The starting design is a 63-residue minibinder that sits against the globin domain of Bacillus subtilis flavohemoprotein, using three helices and a long loop.

Target: MLDNKTIEIIKSTVPVLQQHGETITGRFYDRMFQDHPELLNIFNQTNQKKKTQRTALANAVIAAAANIDQLGNIIPVVKQIGHKHRSIGIKPEHYPIVGKYLLIAIKDVLGDAATPDIMQAWEKAYGVIADAFIGIEK

Starting design: SAEEFLKQFDPKFSRYVPPFPLLALAIFYINGQISEEEFEKLMDEFFDAYEKALKEMEEEANN

Backbone model:
Amino acid sequence: MLDNKTIEIIKSTVPVLQQHGETITGRFYDRMFQDHPELLNIFNQTNQKKKTQRTALANAVIAAAANIDQLGNIIPVVKQIGHKHRSIGIKPEHYPIVGKYLLIAIKDVLGDAATPDIMQAWEKAYGVIADAFIGIEK
Amino acid sequence: SAEEFLKQFDPKFSRYVPPFPLLALAIFYINGQISEEEFEKLMDEFFDAYEKALKEMEEEANN
Repeated sequence: MLDNKTIEIIKSTVPVLQQHGETITGRFYDRMFQDHPELLNIFNQTNQKKKTQRTALANAVIAAAANIDQLGNIIPVVKQIGHKHRSIGIKPEHYPIVGKYLLIAIKDVLGDAATPDIMQAWEKAYGVIADAFIGIEK
Repeated sequence: SAEEFLKQFDPKFSRYVPPFPLLALAIFYINGQISEEEFEKLMDEFFDAYEKALKEMEEEANN
């Protein structure tokens, strides 16, 4: 679970996420699919669809960051969902890839504001979330 | 609405299932924005759509 320092740091980034979230998620998708084209479904790649997915992901990331202090309450709910839907095929190996490119995108957009403390906080938070989802598949 | 938000995520966009739609839906529930019944319904619908999308992508790859 996250300590209070990590929570405060992540919440401090929410205003930047609100202003630049679509840029972050656009960078995330662009770089992830460049390095991992096997994750891309090329049959559904319209410009409008790309924009919609960037916006949707940005809003989800903002919601997660703004409510990161409730992660202890959120994870049990997520695990309850997973026990019901265990066979849905979430691949554990995808979570490190997603995490890597999300962190790269946050760092790129924050620029000089991406202190080691901020990047470490986001890495730790994503790790807790990813471990919960990976645990569902096992 | 939670339903409109969740529908923005296209399960056929990529071959990964990002954790964020599920996390966002859990947040809606914890914050009291949707009932337990609504939460269960939307979760079932999301996973059904994802399963359907995976089968369709597999069939398209075979054609």

The binder's F5 and F9 lie along target A56, L57, N59 and A60, while its loop residue F13 meets target Y29 and F33. From the second helix, binder P19 and F20 reach a hydrophobic region including target V61, Y95, L102 and F133. The third helix runs past target I81, K84 and I88. All structures and outcomes here come from computation, not measurement.

Problem: What happens when the binder takes F to Y at position 13, P to I at position 19 and F to L at position 47?

Solution: Predicted binding is about the same, so the start remains the working design. Binder Y13 keeps its ring against target Y29 and F33, and I19 has the same partners as the proline. The smaller L47 loses target I81.

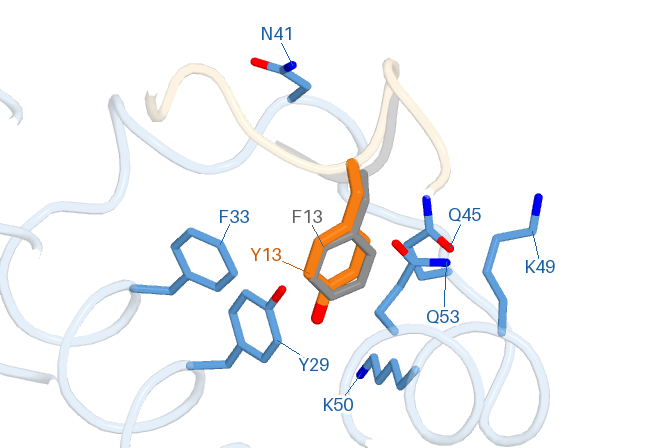
F to Y at position 13 near target Y29, F33 and Q53, with the old side chain gray, the new orange and the target blue. The close-ups each come from a single predicted structure, whose polar contacts are dashed; the description keeps to bonds found in a majority of the models.

Problem: How does the design respond to F to L at position 13, R to L at position 15, E to Y at position 40 and D to Q at position 44?

Solution: The modelled interface holds level, and nothing is kept. Binder L13 trades packing against target Y29 and F33 for target F43 and Q45, while L15 leaves target L39. Binder Q44 loses the salt bridge to target K84, but Y40 hydrogen-bonds to target Q80, perhaps compensating.

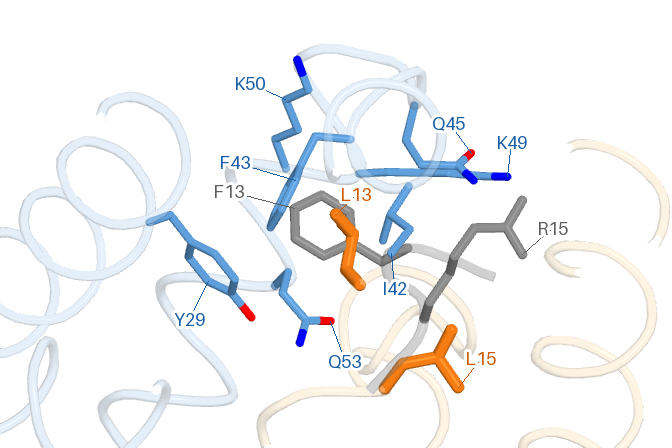
F to L at position 13 and R to L at position 15, near target Y29, I42 and F43.

Problem: What follows from Y to H at position 16, P to F at position 19 and F to L at position 47?

Solution: The modelled interface improves, and this becomes the working design. Binder F19 adds target Y126 to the proline's partners, while H16 only grazes the target and L47 again loses target I81. A larger ring may fill the hydrophobic region better, though no substitution is isolated.

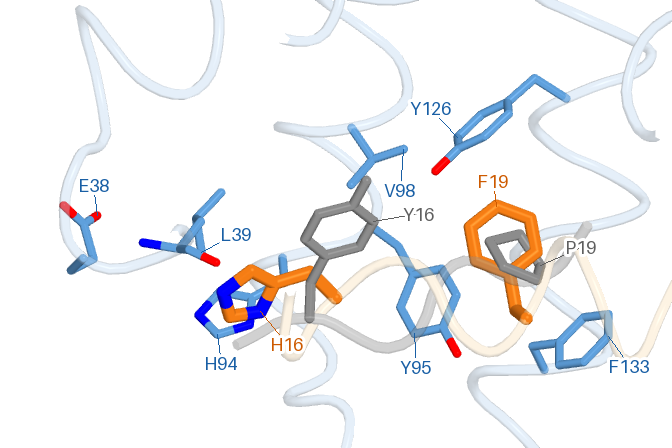
Y to H at position 16 and P to F at position 19, near target H94, Y95 and Y126.

Problem: What about F to Y at position 13, V to T at position 17, P to A at position 18 and I to V at position 30?

Solution: Together they are predicted to boost binding, and all are kept. Binder V17 lacks a stable partner by this stage, whereas T17, offering both a methyl and a hydroxyl, meets target F28 and L57 and hydrogen-bonds to target Y29. Binder Y13 adds target K50, while the smaller A18 and V30 surrender some packing.

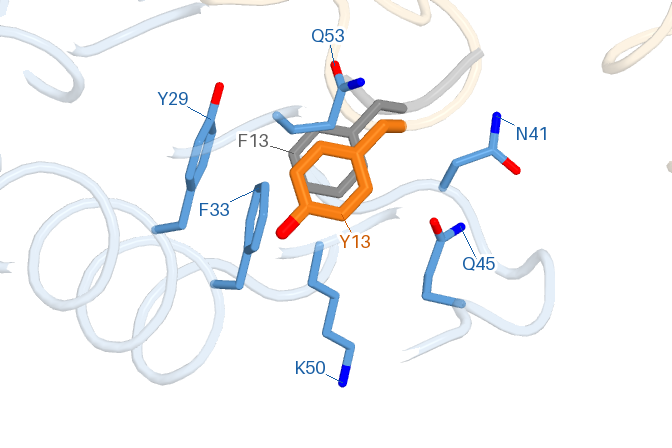
F to Y at position 13, near target Y29, F33 and K50.

Problem: How do Y to L at position 29 and L to H at position 47 fare?

Solution: Predicted binding is essentially unchanged, and neither is adopted. Binder L29 still covers target V77, suggesting that a ring is optional there. Binder H47 hydrogen-bonds to the backbone of target R86, but binder D44 loses its salt bridge to that arginine.

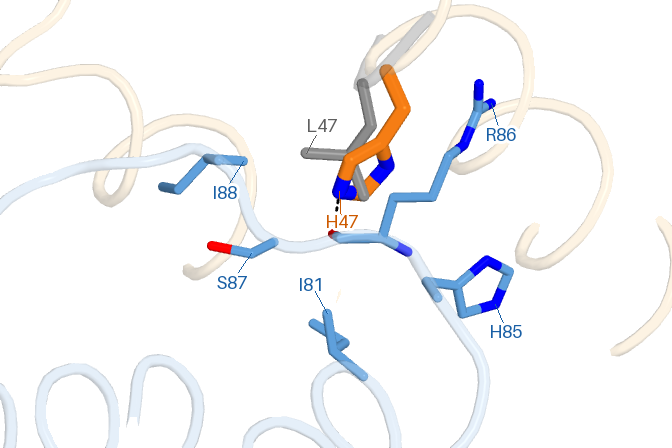
L to H at position 47, near target R86 and I88.

Problem: A trial combines A to V at position 18, A to M at position 24, E to T at position 40 and M to F at position 57. What results?

Solution: The modelled interface deteriorates, so the working design stands. Binder V18, M24 and F57 gain packing with target I90, A63 and F43 respectively, and T40 has no lasting partner. Binder F5 loses target N59 and A60, possibly because M24 now also occupies target A60.

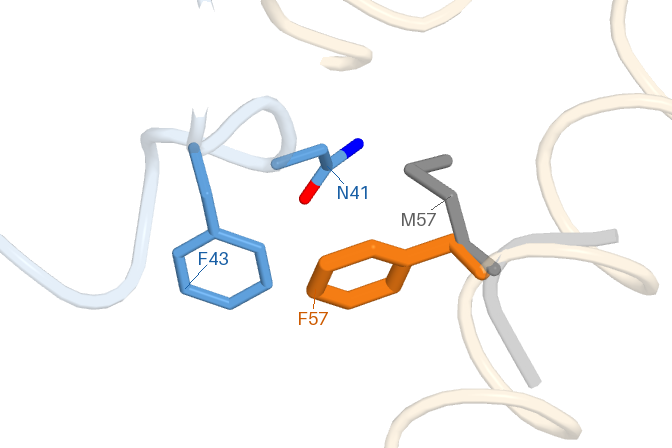
M to F at position 57, near target N41 and F43.

Problem: What is the effect of S to N at position 14 with H to F at position 16?

Solution: The modelled interface is about as good as before, and the pair is dropped. Binder N14 hydrogen-bonds to target Y29 and Q53, but T17 loses its bond to target Y29. Binder F16 preserves the histidine's packing without its hydrogen bond to target H94.

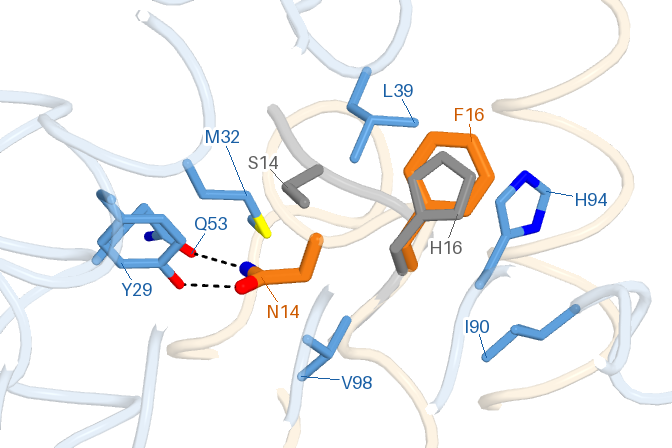
S to N at position 14 and H to F at position 16, near target Y29, Q53 and H94.

Problem: What comes of A to I at position 18, M to D at position 43 and L to Y at position 47?

Solution: Predicted binding hardly moves, and none is retained. Binder I18 reaches target I90, D43 pairs with target K84, and Y47 bonds to the backbone of target S87. These gains may be offset as binder D44, D48 and E51 lose their salt bridges to target R86.

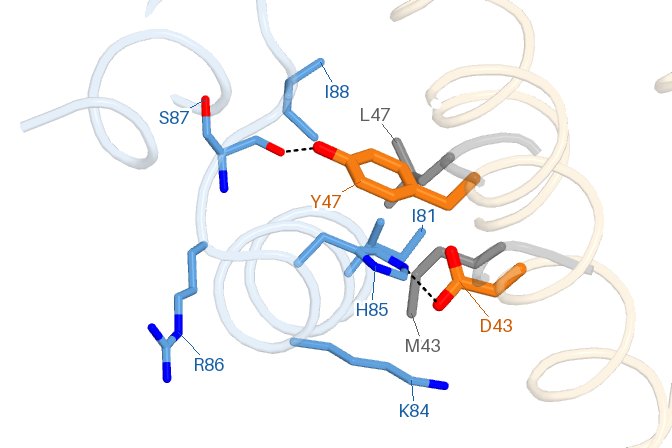
M to D at position 43 and L to Y at position 47, near target K84, H85 and R86.

Problem: What happens with H to Y at position 16 and A to P at position 18?

Solution: Restoring these starting residues is predicted to diminish binding, so H16 and A18 stay. Binder Y16 leaves target L39 and H94 for a cluster around target F28 and Y29, and P18 meets target H85. Binder T17 loses target F28, suggesting competition for space.

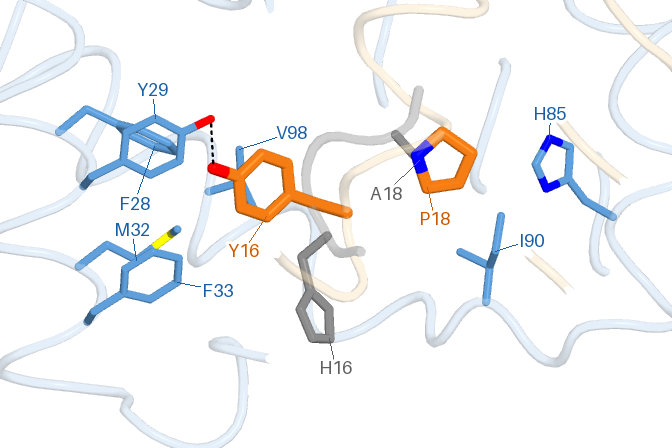
H to Y at position 16 and A to P at position 18, near target F28, Y29 and H85.

Problem: How does the design take Q to I at position 8, Y to L at position 13 and D to E at position 44?

Solution: Its modelled interface deteriorates, and the set is discarded. Although binder I8 gains target T52 and A56, L13 gives up the aromatic packing with target Y29 and F33. Binder E44 keeps its charge yet loses the salt bridge to target R86.

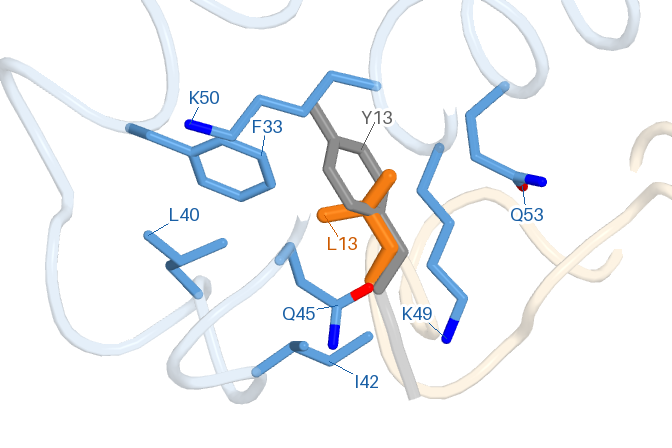
Y to L at position 13, near target F33, I42 and K50.

Problem: What do D to Y at position 10, S to I at position 14, Y to F at position 29 and V to S at position 30 do?

Solution: They are predicted to diminish binding and are left out. Uncharged binder Y10 cannot keep the salt bridge to target K49, and S30 exchanges packing against target N73 and I74 for a hydrogen bond. Binder I14 meets target Q53, while F29 stays on target V77.

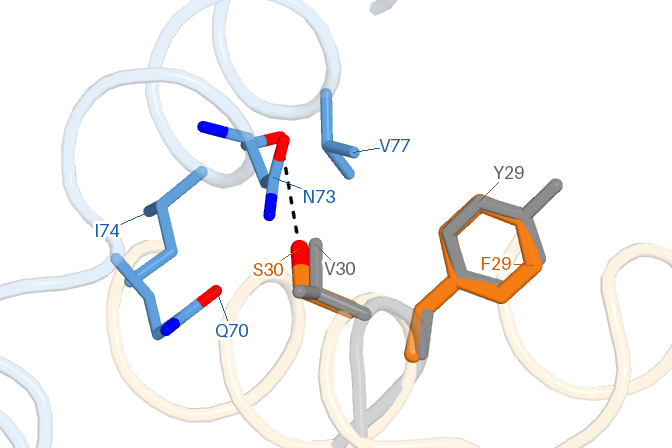
Y to F at position 29 and V to S at position 30, near target N73, I74 and V77.

Problem: Suppose D to H at position 10 accompanies Y to L at position 13 and D to E at position 44. What then?

Solution: The modelled interface deteriorates, and nothing carries forward. Binder H10 and E44 lose the salt bridges to target K49 and R86, and L13 loses target Y29 and F33. Since L13 also appears in an earlier neutral trial, it cannot be blamed alone.

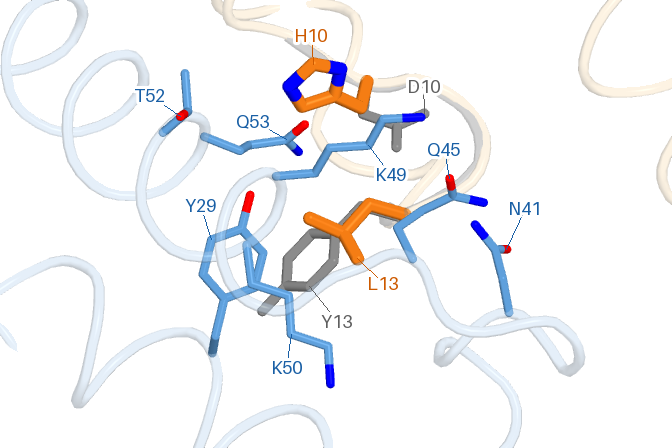
D to H at position 10 and Y to L at position 13, near target Y29, K49 and Q53.

Problem: What results from T to L at position 17, E to T at position 36, D to N at position 44 and Y to F at position 50?

Solution: This set is predicted to diminish binding and is not kept. Without hydroxyls, binder L17 and F50 lose hydrogen bonds to target Y29 and the backbone of target I88. Binder N44 holds target R86 by a hydrogen bond instead of a salt bridge, and T36 has no regular contact.

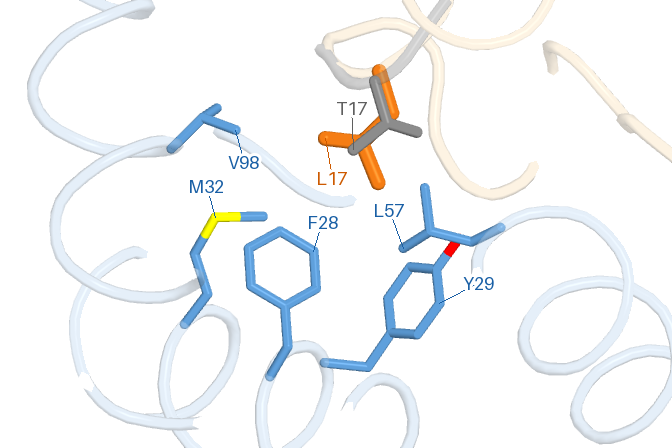
T to L at position 17, near target F28, Y29 and V98.

Problem: How do M to L at position 43 and L to Y at position 54 fare?

Solution: The modelled interface improves, and both join the working design. Binder L43 touches target I81 and K84 as methionine does, and neither residue at position 54 makes a stable contact in this comparison. The contacts do not explain the gain.

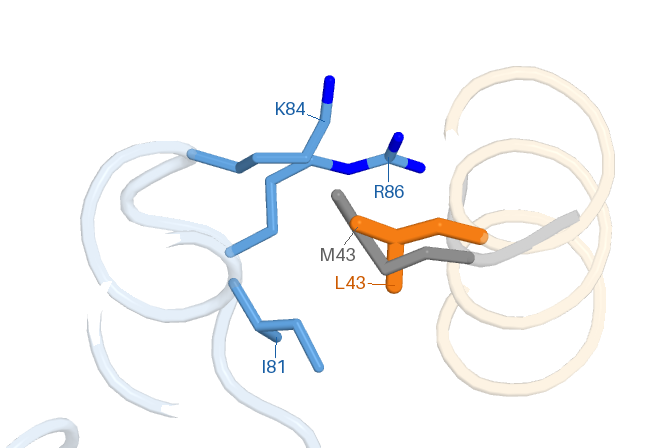
M to L at position 43, near target I81, K84 and R86.

Problem: What about S to W at position 14, Y to W at position 29 and N to H at position 31?

Solution: The modelled interface deteriorates sharply, so none is kept. Binder W29 and H31 retain target V77 and N67. However, W14 abandons the backbone of target L39 for target Q53, A56 and L57, and binder Y13 loses its backbone bond to target N41. The bulky indole may distort the loop.

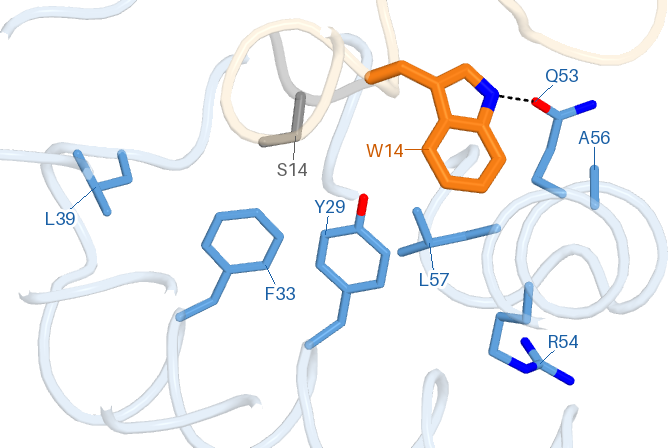
S to W at position 14, near target L39, Q53 and L57.

Problem: What follows from H to Y at position 16, T to V at position 17 and F to I at position 19?

Solution: The modelled interface probably deteriorates, and the working design stays. Binder Y16 adds target I90, but V17, though shaped like threonine, cannot hydrogen-bond to target Y29. Binder I19 gains target I129 while losing target I90, V98 and Y126.

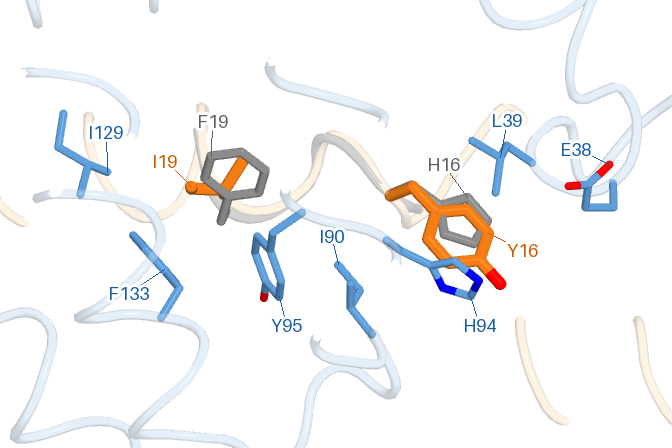
H to Y at position 16 and F to I at position 19, near target H94, Y95 and F133.

Problem: What is the effect of H to Y at position 16, A to P at position 18 and L to F at position 47?

Solution: These reversions are predicted to diminish binding and are set aside. Binder Y16 keeps the histidine's partners, and P18 and F47 gain packing around target I88. Yet the loop loses hydrogen bonds to the backbone at target L39 and N41, which may outweigh that packing.

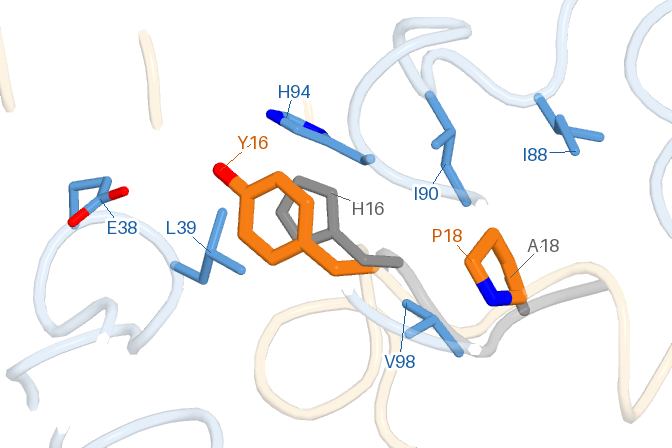
H to Y at position 16 and A to P at position 18, near target L39, I88 and H94.

Problem: How does the design respond to K to Y at position 12 and S to N at position 14?

Solution: The pair is predicted to boost binding and is adopted. Binder Y12 keeps its backbone bond to target N41. Binder N14 retains the serine's contacts and adds packing against target Y29. As N14 also appears in a neutral trial, any benefit may depend on its neighbours.

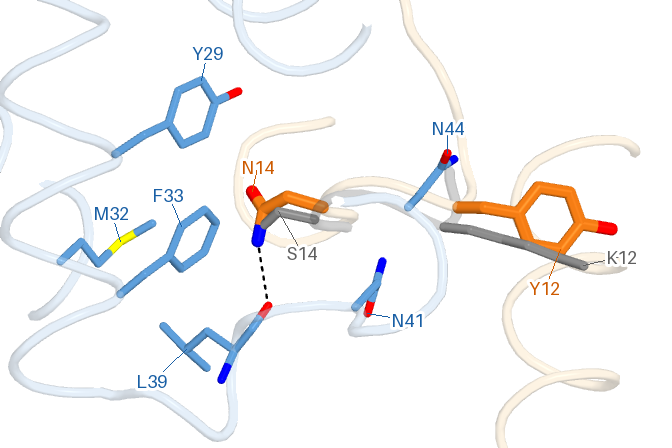
K to Y at position 12 and S to N at position 14, near target Y29, L39 and N41.

Problem: What comes of F to N at position 9, Y to S at position 12 and F to E at position 20?

Solution: They are predicted to diminish binding greatly and are rejected. The binder cannot be placed reliably, so its new contacts are unknown. In the working design, F9 covers target A56 and L57, and F20 meets target L57, V61 and L102. Polar or charged replacements plausibly suit these nonpolar surfaces poorly.

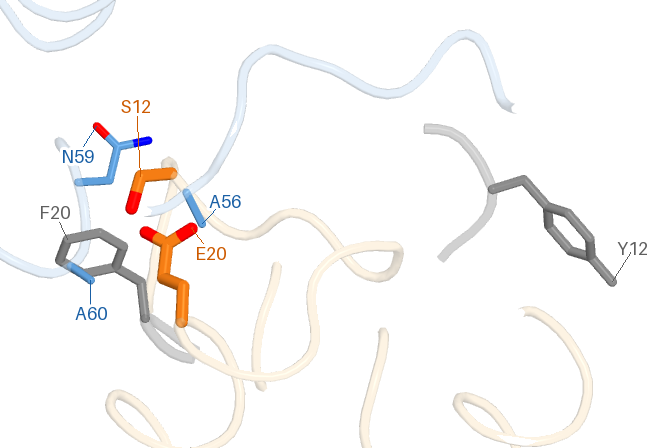
Y to S at position 12 and F to E at position 20, with target A56, N59 and A60 and the old binder overlaid on the new pose.

The best design overall is the working design that acquires Y12 and N14. Its modelled interface is confidently placed and greatly improved over the start.

Final design: SAEEFLKQFDPYYNRHTAFFPLLALAIFYVNGQISEEEFEKLLDEFLDAYEKAYKEMEEEANN

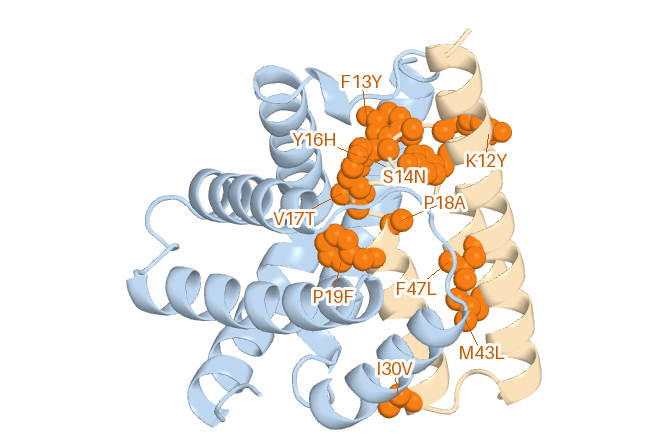
The final complex, with the target pale blue, the binder pale orange and side chains that differ from the start as orange spheres.

The predictions favor a hydrophobic centre: phenylalanines at binder positions 9, 19 and 20 against target L57, V61, Y95 and F133, supported by aliphatic residues at positions 27, 30 and 43. In the binder loop, they favor an aromatic ring at 13, a compact polar residue at 14, histidine at 16 together with alanine at 18, and threonine at 17 to hydrogen-bond with target Y29. Acidic residues at binder positions 10, 44, 48 and 51 complement target K49, K84 and R86.

The predictions disfavor combinations that make the central phenylalanines polar, put tryptophan at 14, restore Y16 with P18, or remove the charge at 10 or the hydroxyl at 17. Because the substitutions come in groups, these preferences remain inferences, and extra packing alone does not guarantee stronger predicted binding.